# Exploring a minibinder's interface with a PD1-like motif protein

The target is a predicted DNA-binding protein from Oscillospiraceae with a PD1-like DNA-binding motif. The sequence used here may represent just one domain.

Target sequence: MVFTACGHLKDLLVVELNAGDDLLIKISEACEAAGIKNGFVYGAVGRLQKAAVYTAAPIGVEDGRLKFGYMDEPLWFGGLLGAQTLNSVEGIICHDSAGTVSCHMHCFFSDPDGFAHGGHLPEGTRILEKATVMIGTIEGIDMARKWDDSVNIFVFAPTQL

The starting design was a minibinder of 63 residues with three helices: MEGMDSEDVVQEIARRVAAKHGVNLEEWVAARGTDLYRAISAEFQRENTKYHAANPEVPDYLQ

In silico complex, binder last:
Amino acid sequence: MVFTACGHLKDLLVVELNAGDDLLIKISEACEAAGIKNGFVYGAVGRLQKAAVYTAAPIGVEDGRLKFGYMDEPLWFGGLLGAQTLNSVEGIICHDSAGTVSCHMHCFFSDPDGFAHGGHLPEGTRILEKATVMIGTIEGIDMARKWDDSVNIFVFAPTQL
Amino acid sequence: MEGMDSEDVVQEIARRVAAKHGVNLEEWVAARGTDLYRAISAEFQRENTKYHAANPEVPDYLQ
Repeated sequence: MVFTACGHLKDLLVVELNAGDDLLIKISEACEAAGIKNGFVYGAVGRLQKAAVYTAAPIGVEDGRLKFGYMDEPLWFGGLLGAQTLNSVEGIICHDSAGTVSCHMHCFFSDPDGFAHGGHLPEGTRILEKATVMIGTIEGIDMARKWDDSVNIFVFAPTQL
Repeated sequence: MEGMDSEDVVQEIARRVAAKHGVNLEEWVAARGTDLYRAISAEFQRENTKYHAANPEVPDYLQ
């Protein structure tokens, strides 16, 4: 049996981002300003000057072969590869132990040739013209992001309120 | 890339992309944090995707 917590959808926040805005930073700032500590990103659409994501990246060479890491170095799309079409952002909005908003998001986007790319969203993804982001808030569940010794990662740690 | 296992295919694509940019694999990795590293790495991912779309019988080592 998996752990479950049951809550309520409360508010919808719609955020319109402008040219040059950082996708992660501006979503995080909007959540902080609105006091959103428990929520989710239900997608985003728009166009990007460039996109940064964590995915498989060259981090070393062993015996004449590339070694890949998945959370060590972000890959960048855009610039020389052309503007990217933002097809989705999905995410969990939680907070750290100090109560600071923490947005954990993944995204997908496509280049001008139509090849899709994606991964975990860090800072660095910049809006070309506009992007619209839909954010929902949750009541009755708390997600205070915590270190979990059993798997040695930070987890969302949902609790029933 | 006839007769290669899935990792060997990915490595050959990586070497071809690096050579196209005038670098070896060590120089590519050493350029981390620069626009050059980012450009080569993004091109590599695109070329790897293109190869496997055209050769669906070959498993993608990175997947």

The site on the target combines strands and loops. It offers hydrophobic side chains such as L66, F68, W76 and L80, charged ones such as R65, E73 and D111, and accessible backbone groups. All structures and outcomes below come from computation rather than measurement.

Each variant was compared with the baseline, the best design up to that point. Edited residues always belong to the binder.

## 1. R32→P

Loop residue R32 lay against target I59 and formed a salt bridge with target E73. The predicted effect of R32→P on affinity was severely detrimental, and the edit was dropped. No reliable binding pose emerged. Proline cannot form that salt bridge, and its rigidity may also have distorted the loop.

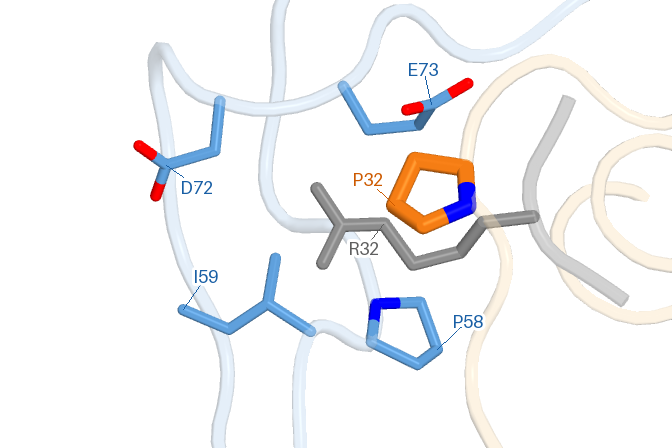
R32→P laid onto the earlier pose, with the old side chain gray, the new one orange, and target P58, I59 and E73 blue. Throughout, dashed lines are the polar contacts of just the one model drawn; some don't hold up in repeat predictions, and the text doesn't count them.

## 2. Y37→W

Y37, in helix 3, rested on target P58 and hydrogen-bonded to its backbone. With Y37→W, the modelled association deteriorated sharply, so tyrosine stayed. The variant could not be placed with confidence. Tryptophan is bulkier and lacks the hydroxyl, which suggests that aromatic character alone was insufficient here.

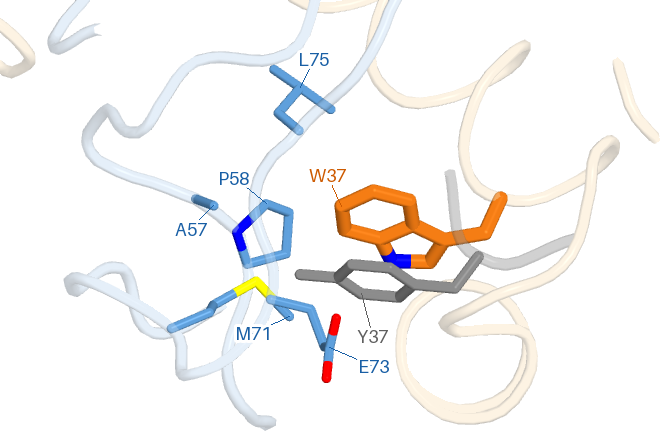
Y37→W beside target P58, M71 and L75.

## 3. L25→M

L25, in helix 2, touched target R65 and L66. In a word, the prediction for L25→M was neutral, and the baseline stood. Methionine kept target L66 and exchanged R65 for V61, so one hydrophobic side chain apparently substituted adequately for another.

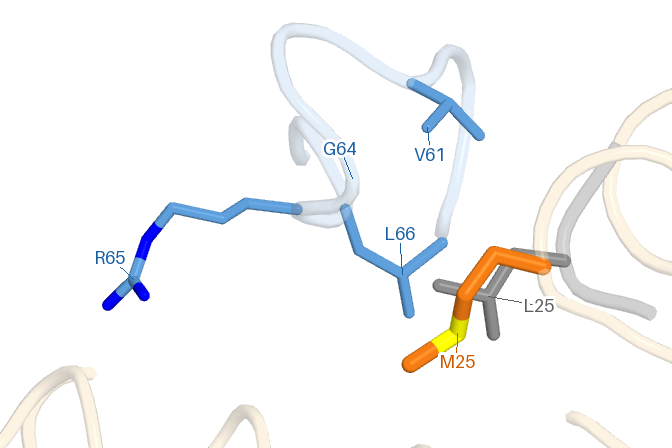
L25→M with target V61, R65 and L66.

## 4. D35→E, R38→H and L62→I

In helix 3, D35 had no steady partner, while R38 leaned on target W76. Loop residue L62 touched target F68 and made a backbone hydrogen bond to Y70. Carrying all three edits, the design was predicted to bind more strongly, and it became the baseline.

E35 reached target W76 and L80, hydrogen-bonding to the L80 backbone. H38 sat against target L75 and W76, with hydrogen bonds to both the backbone and side chain of W76. I62 kept target F68 but lacked the Y70 bond in this model. Glutamate's extra reach and histidine's compact, polar ring plausibly helped, though no edit was tested alone.

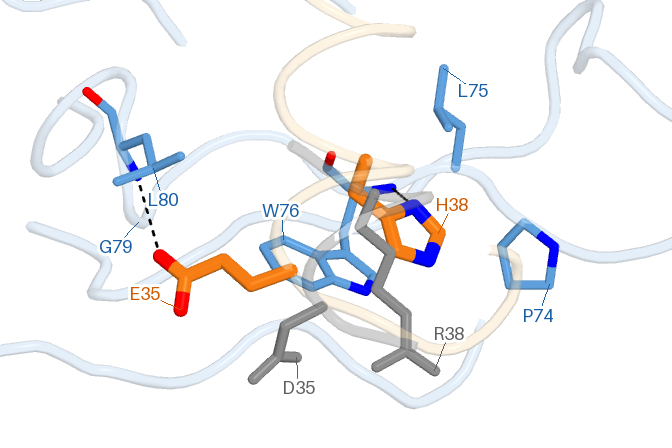
R38→H and D35→E near target L75, W76 and L80.

## 5. D8→R

D8, in helix 1, formed a salt bridge with target R65. Computed scoring placed D8→R level with the baseline, which was retained. Arginine found no lasting contact, while binder I62 gained one with target A56. The bridge seemed dispensable, perhaps because binder E7 also paired with target R65.

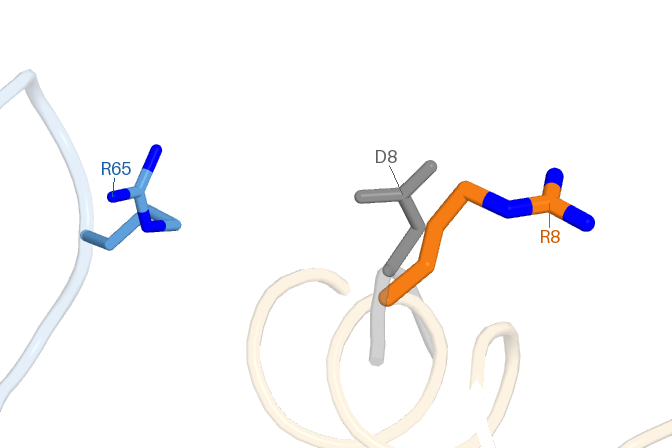
D8→R beside target R65.

## 6. H38→G, A39→V and Q63→H

H38 engaged target L75 and W76, A39 grazed target L80 and L81, and terminal Q63 brushed target Y70. The expected effect of these edits on affinity was detrimental, and none was kept.

G38 scarcely reached target W76, and binder E35 lost its hold on target W76 and L80. Meanwhile, V39 met target L80, H63 skimmed target A56, and binder Q45 gained target L75. Losing the histidine ring and putting flexible glycine in a helix may have outweighed those gains, but the edits were not separated.

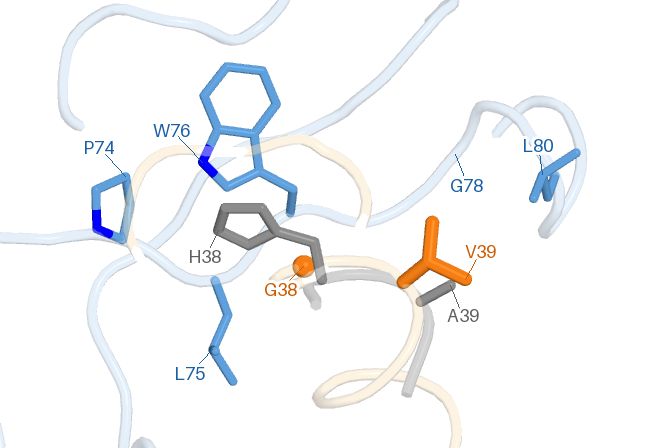
H38→G and A39→V near target L75, W76 and L80.

## 7. A14→E, E26→S and E35→S

A14 in helix 1 lightly touched target L66, E26 in helix 2 met target V61, and E35 engaged target W76 and L80. With these edits, the predicted association deteriorated greatly, leaving the baseline unchanged. There was no trustworthy pose to inspect. The short serines may have surrendered contacts, and a charge at position 14 may have suited its hydrophobic surroundings poorly.

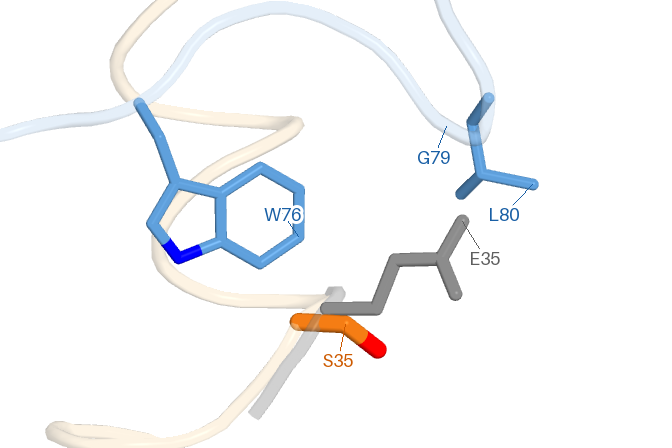
E35→S laid onto the earlier pose, with target W76, G79 and L80.

## 8. Q11→N

Q11, in helix 1, touched target R65 and L66 and hydrogen-bonded to the L66 backbone. Summed up in a word, the prediction for Q11→N was better, and the edit joined the baseline.

Asparagine preserved the hydrogen bond and the contact with target R65. Elsewhere, binder V29 gained contacts with target P58 and V61, and binder R32 with target I59, although binder E35 lost its hydrogen bond to target L80. The shorter amide may have let the binder settle closer to the strands.

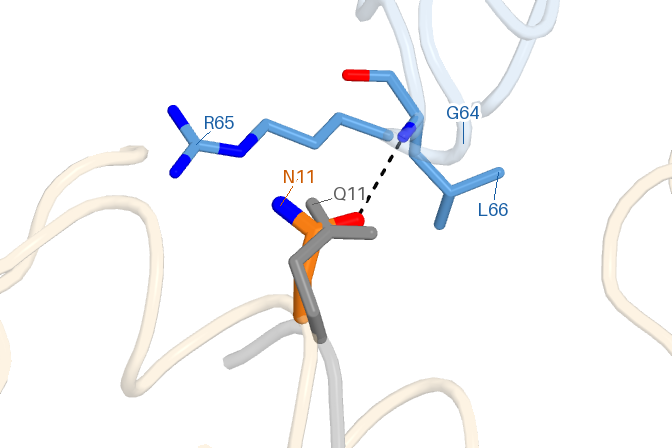
Q11→N with target G64, R65 and L66.

## 9. A14→L

A14 made only glancing contact with target L66. Carrying A14→L, the design was expected to bind far more weakly, so alanine remained. No dependable pose was found. Together with variant 7, this hinted that position 14 had little room for a larger side chain, whether charged or hydrophobic.

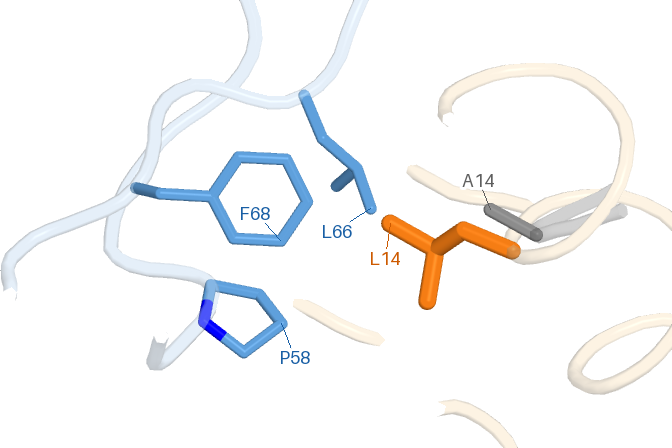
A14→L laid onto the earlier pose, with target P58, L66 and F68.

## 10. V10→Y, F44→V and I62→V

V10 in helix 1, F44 in helix 3 and I62 all converged on target F68. By now, I62 also touched target A56 and made the backbone hydrogen bond to Y70. Computed scoring put this variant far below the baseline, and it was discarded. Its placement was uncertain. Enlarging one side chain while shrinking two probably spoiled the fit around target F68, or the binder's own fold.

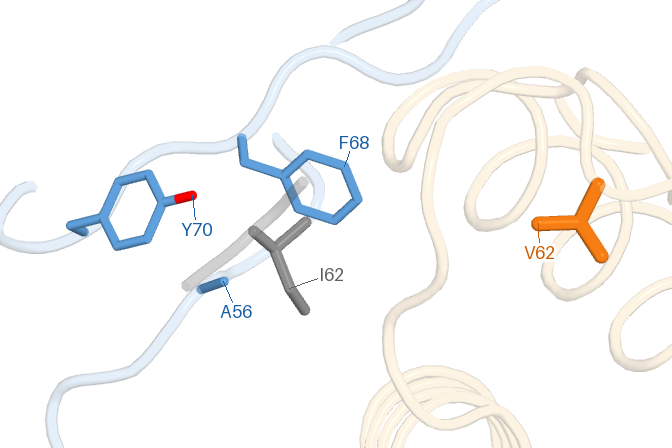
I62→V laid onto the earlier pose, with target A56, F68 and Y70.

## 11. A39→L

A39, in helix 3, rested against target L80. The predicted effect of A39→L on affinity was beneficial, making this the new baseline. Leucine contacted both target L80 and L81. Binder E35 also recovered its hydrogen bond to the target L80 backbone, and binder Q45 gained one to target T55. The larger hydrophobic side chain likely covered the two leucines more fully.

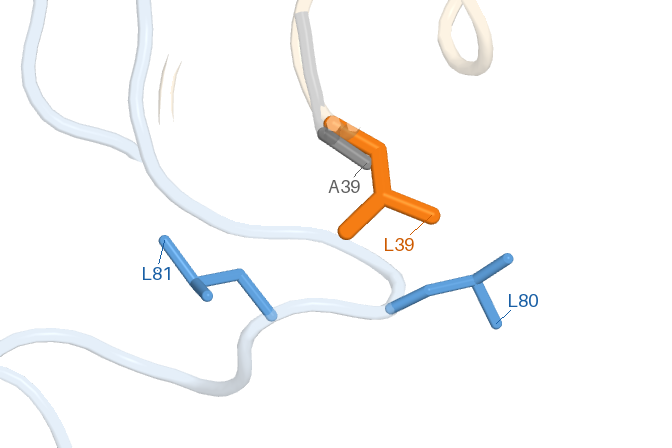
A39→L beside target L80 and L81.

## 12. R15→K, H38→R and S41→V

R15, in helix 1, hydrogen-bonded to the backbone of target G64. In helix 3, H38 engaged target L75 and W76, and S41 touched target L75. With these edits, the modelled association weakened greatly, and the baseline stood.

K15 only brushed target G64, R38 touched target W76 without histidine's hydrogen bonds, and V41 kept target L75. Binder A42 gained target L81, but binder V29, E35 and Y37 lost packing contacts. The missing hydrogen bonds and valine's branching may both have unsettled the interface.

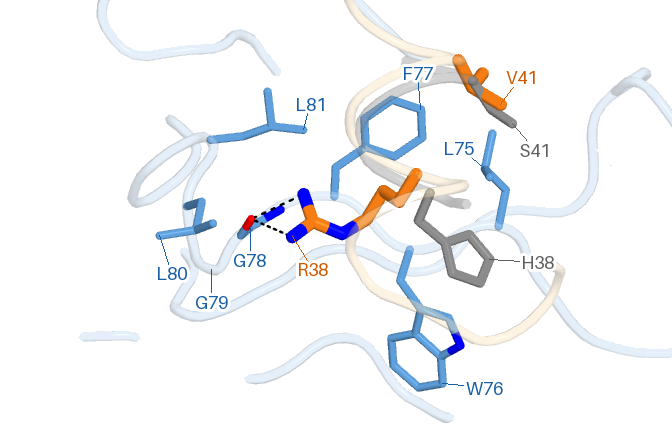
H38→R and S41→V near target L75, W76, F77 and L80.

## 13. A42→L

A42, in helix 3, sat against target F77. In brief, the prediction for A42→L was much worse, and the edit was left behind. Leucine reached target L81 as well as F77, but binder E35 lost target W76 and its bond to the L80 backbone, while binder Y37 lost target L75. The added bulk may have levered the helix away.

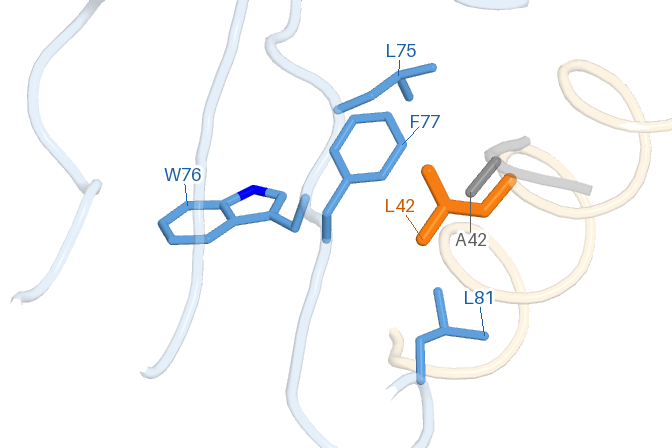
A42→L with target L75, W76, F77 and L81.

## 14. H38→R, S41→V and R46→K

H38 hydrogen-bonded to target W76 and, like S41, touched target L75. Further along helix 3, R46 formed salt bridges with target D111 and D113 and lay against F115. Carrying these edits, the design was predicted to be a far weaker binder, and it was set aside.

K46 preserved arginine's contacts and V41 kept target L75, but R38 again lacked the hydrogen bonds. Binder E35 and Y37 lost packing, although binder Q45 gained a hydrogen bond to target H117. The overlap with variant 12 cast suspicion on H38→R and S41→V without distinguishing between them.

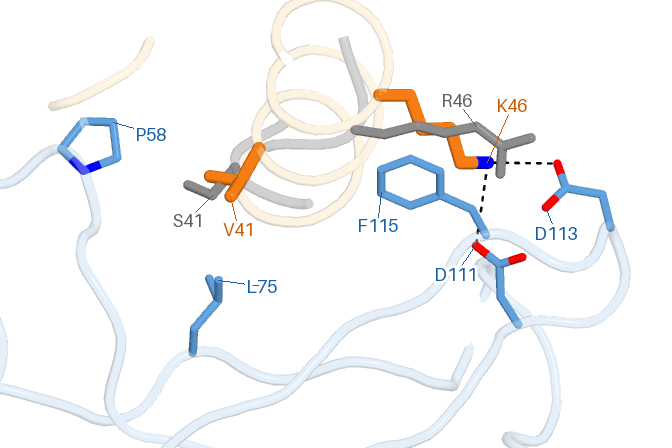
R46→K and S41→V with target L75, D111, D113 and F115.

## 15. D8→G

D8 still paired with target R65. Computed scoring placed D8→G about even with the baseline, so aspartate stayed. Glycine made no stable contact, and binder Q45 lost its hydrogen bond to target T55. As in variant 5, the salt bridge appeared to contribute little.

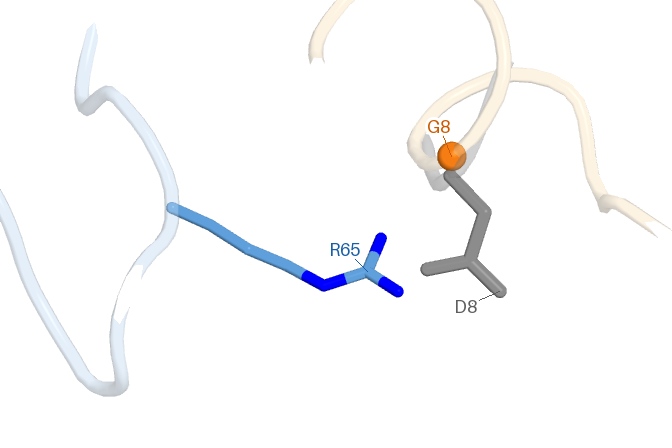
D8→G beside target R65.

## 16. A42→F

The methyl group of A42 touched target F77. The expected effect of A42→F on affinity was strongly detrimental, and alanine was retained. Phenylalanine contacted target F77, L81 and H117, but binder L39 lost target L80, and binder Q45 lost its bond to target T55. As with leucine, extra bulk here seemed to displace neighbouring contacts.

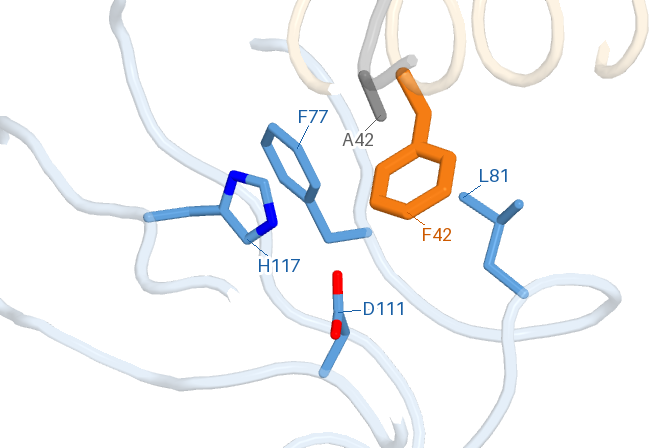
A42→F with target F77, L81, D111 and H117.

## 17. E7→L, L25→P and E26→K

E7, in helix 1, formed a salt bridge with target R65. In helix 2, L25 touched target L66 and E26 touched target V61. With these edits, the predicted association deteriorated steeply, and none was adopted. No convincing pose remained to explain why. Proline may have disrupted helix 2, but the removed and reversed charges could also have contributed.

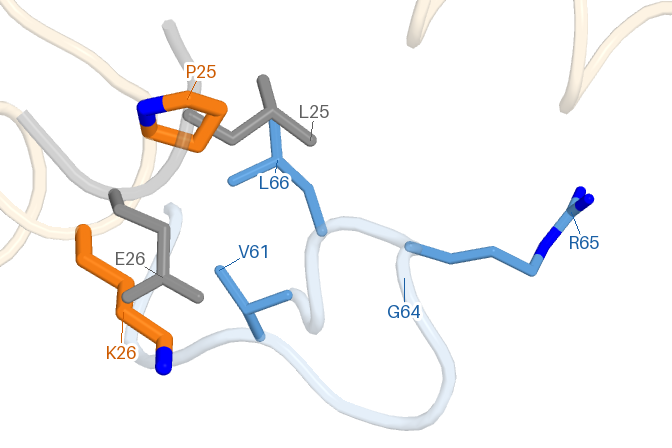
L25→P and E26→K laid onto the earlier pose, with target V61, R65 and L66.

## What this target wants from a binder

The best design overall was variant 11: MEGMDSEDVVNEIARRVAAKHGVNLEEWVAARGTELYHLISAEFQRENTKYHAANPEVPDYIQ

It carried Q11→N, D35→E, R38→H, A39→L and L62→I. Its interface was modelled with confidence, and the predictions ranked it far above the start.

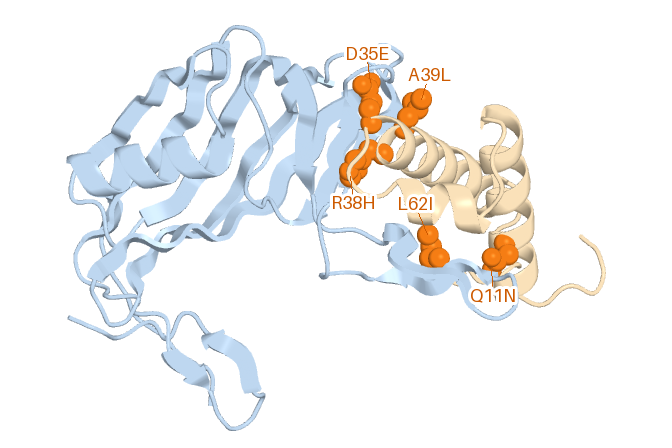
The final complex, with the target pale blue, the binder pale orange, and side chains that differ from the start as orange spheres.

The predictions favored a closely fitted helix 3. That meant tyrosine at binder position 37 against target P58, leucine at 39 against target L80 and L81, and a small alanine at 42 against target F77. Glutamate at 35 and histidine at 38 supplied hydrogen bonds to target L80 and W76, though their support, like that for serine at 41, came from combined edits. A positive side chain at 46 complemented target D111 and D113.

Elsewhere, the models favored asparagine at 11 for the target L66 backbone, alanine at 14, and arginine over proline at 32, near target E73. Hydrophobic residues at 10, 44 and 62 surrounded target F68. Position 8 was permissive, and 25 accepted methionine.

The predictions argued against extra bulk at 14, 37 and 42, and, less directly, against proline in helix 2 or replacing the histidine at 38. A larger side chain looked useful where it added contact while leaving its neighbours' contacts intact.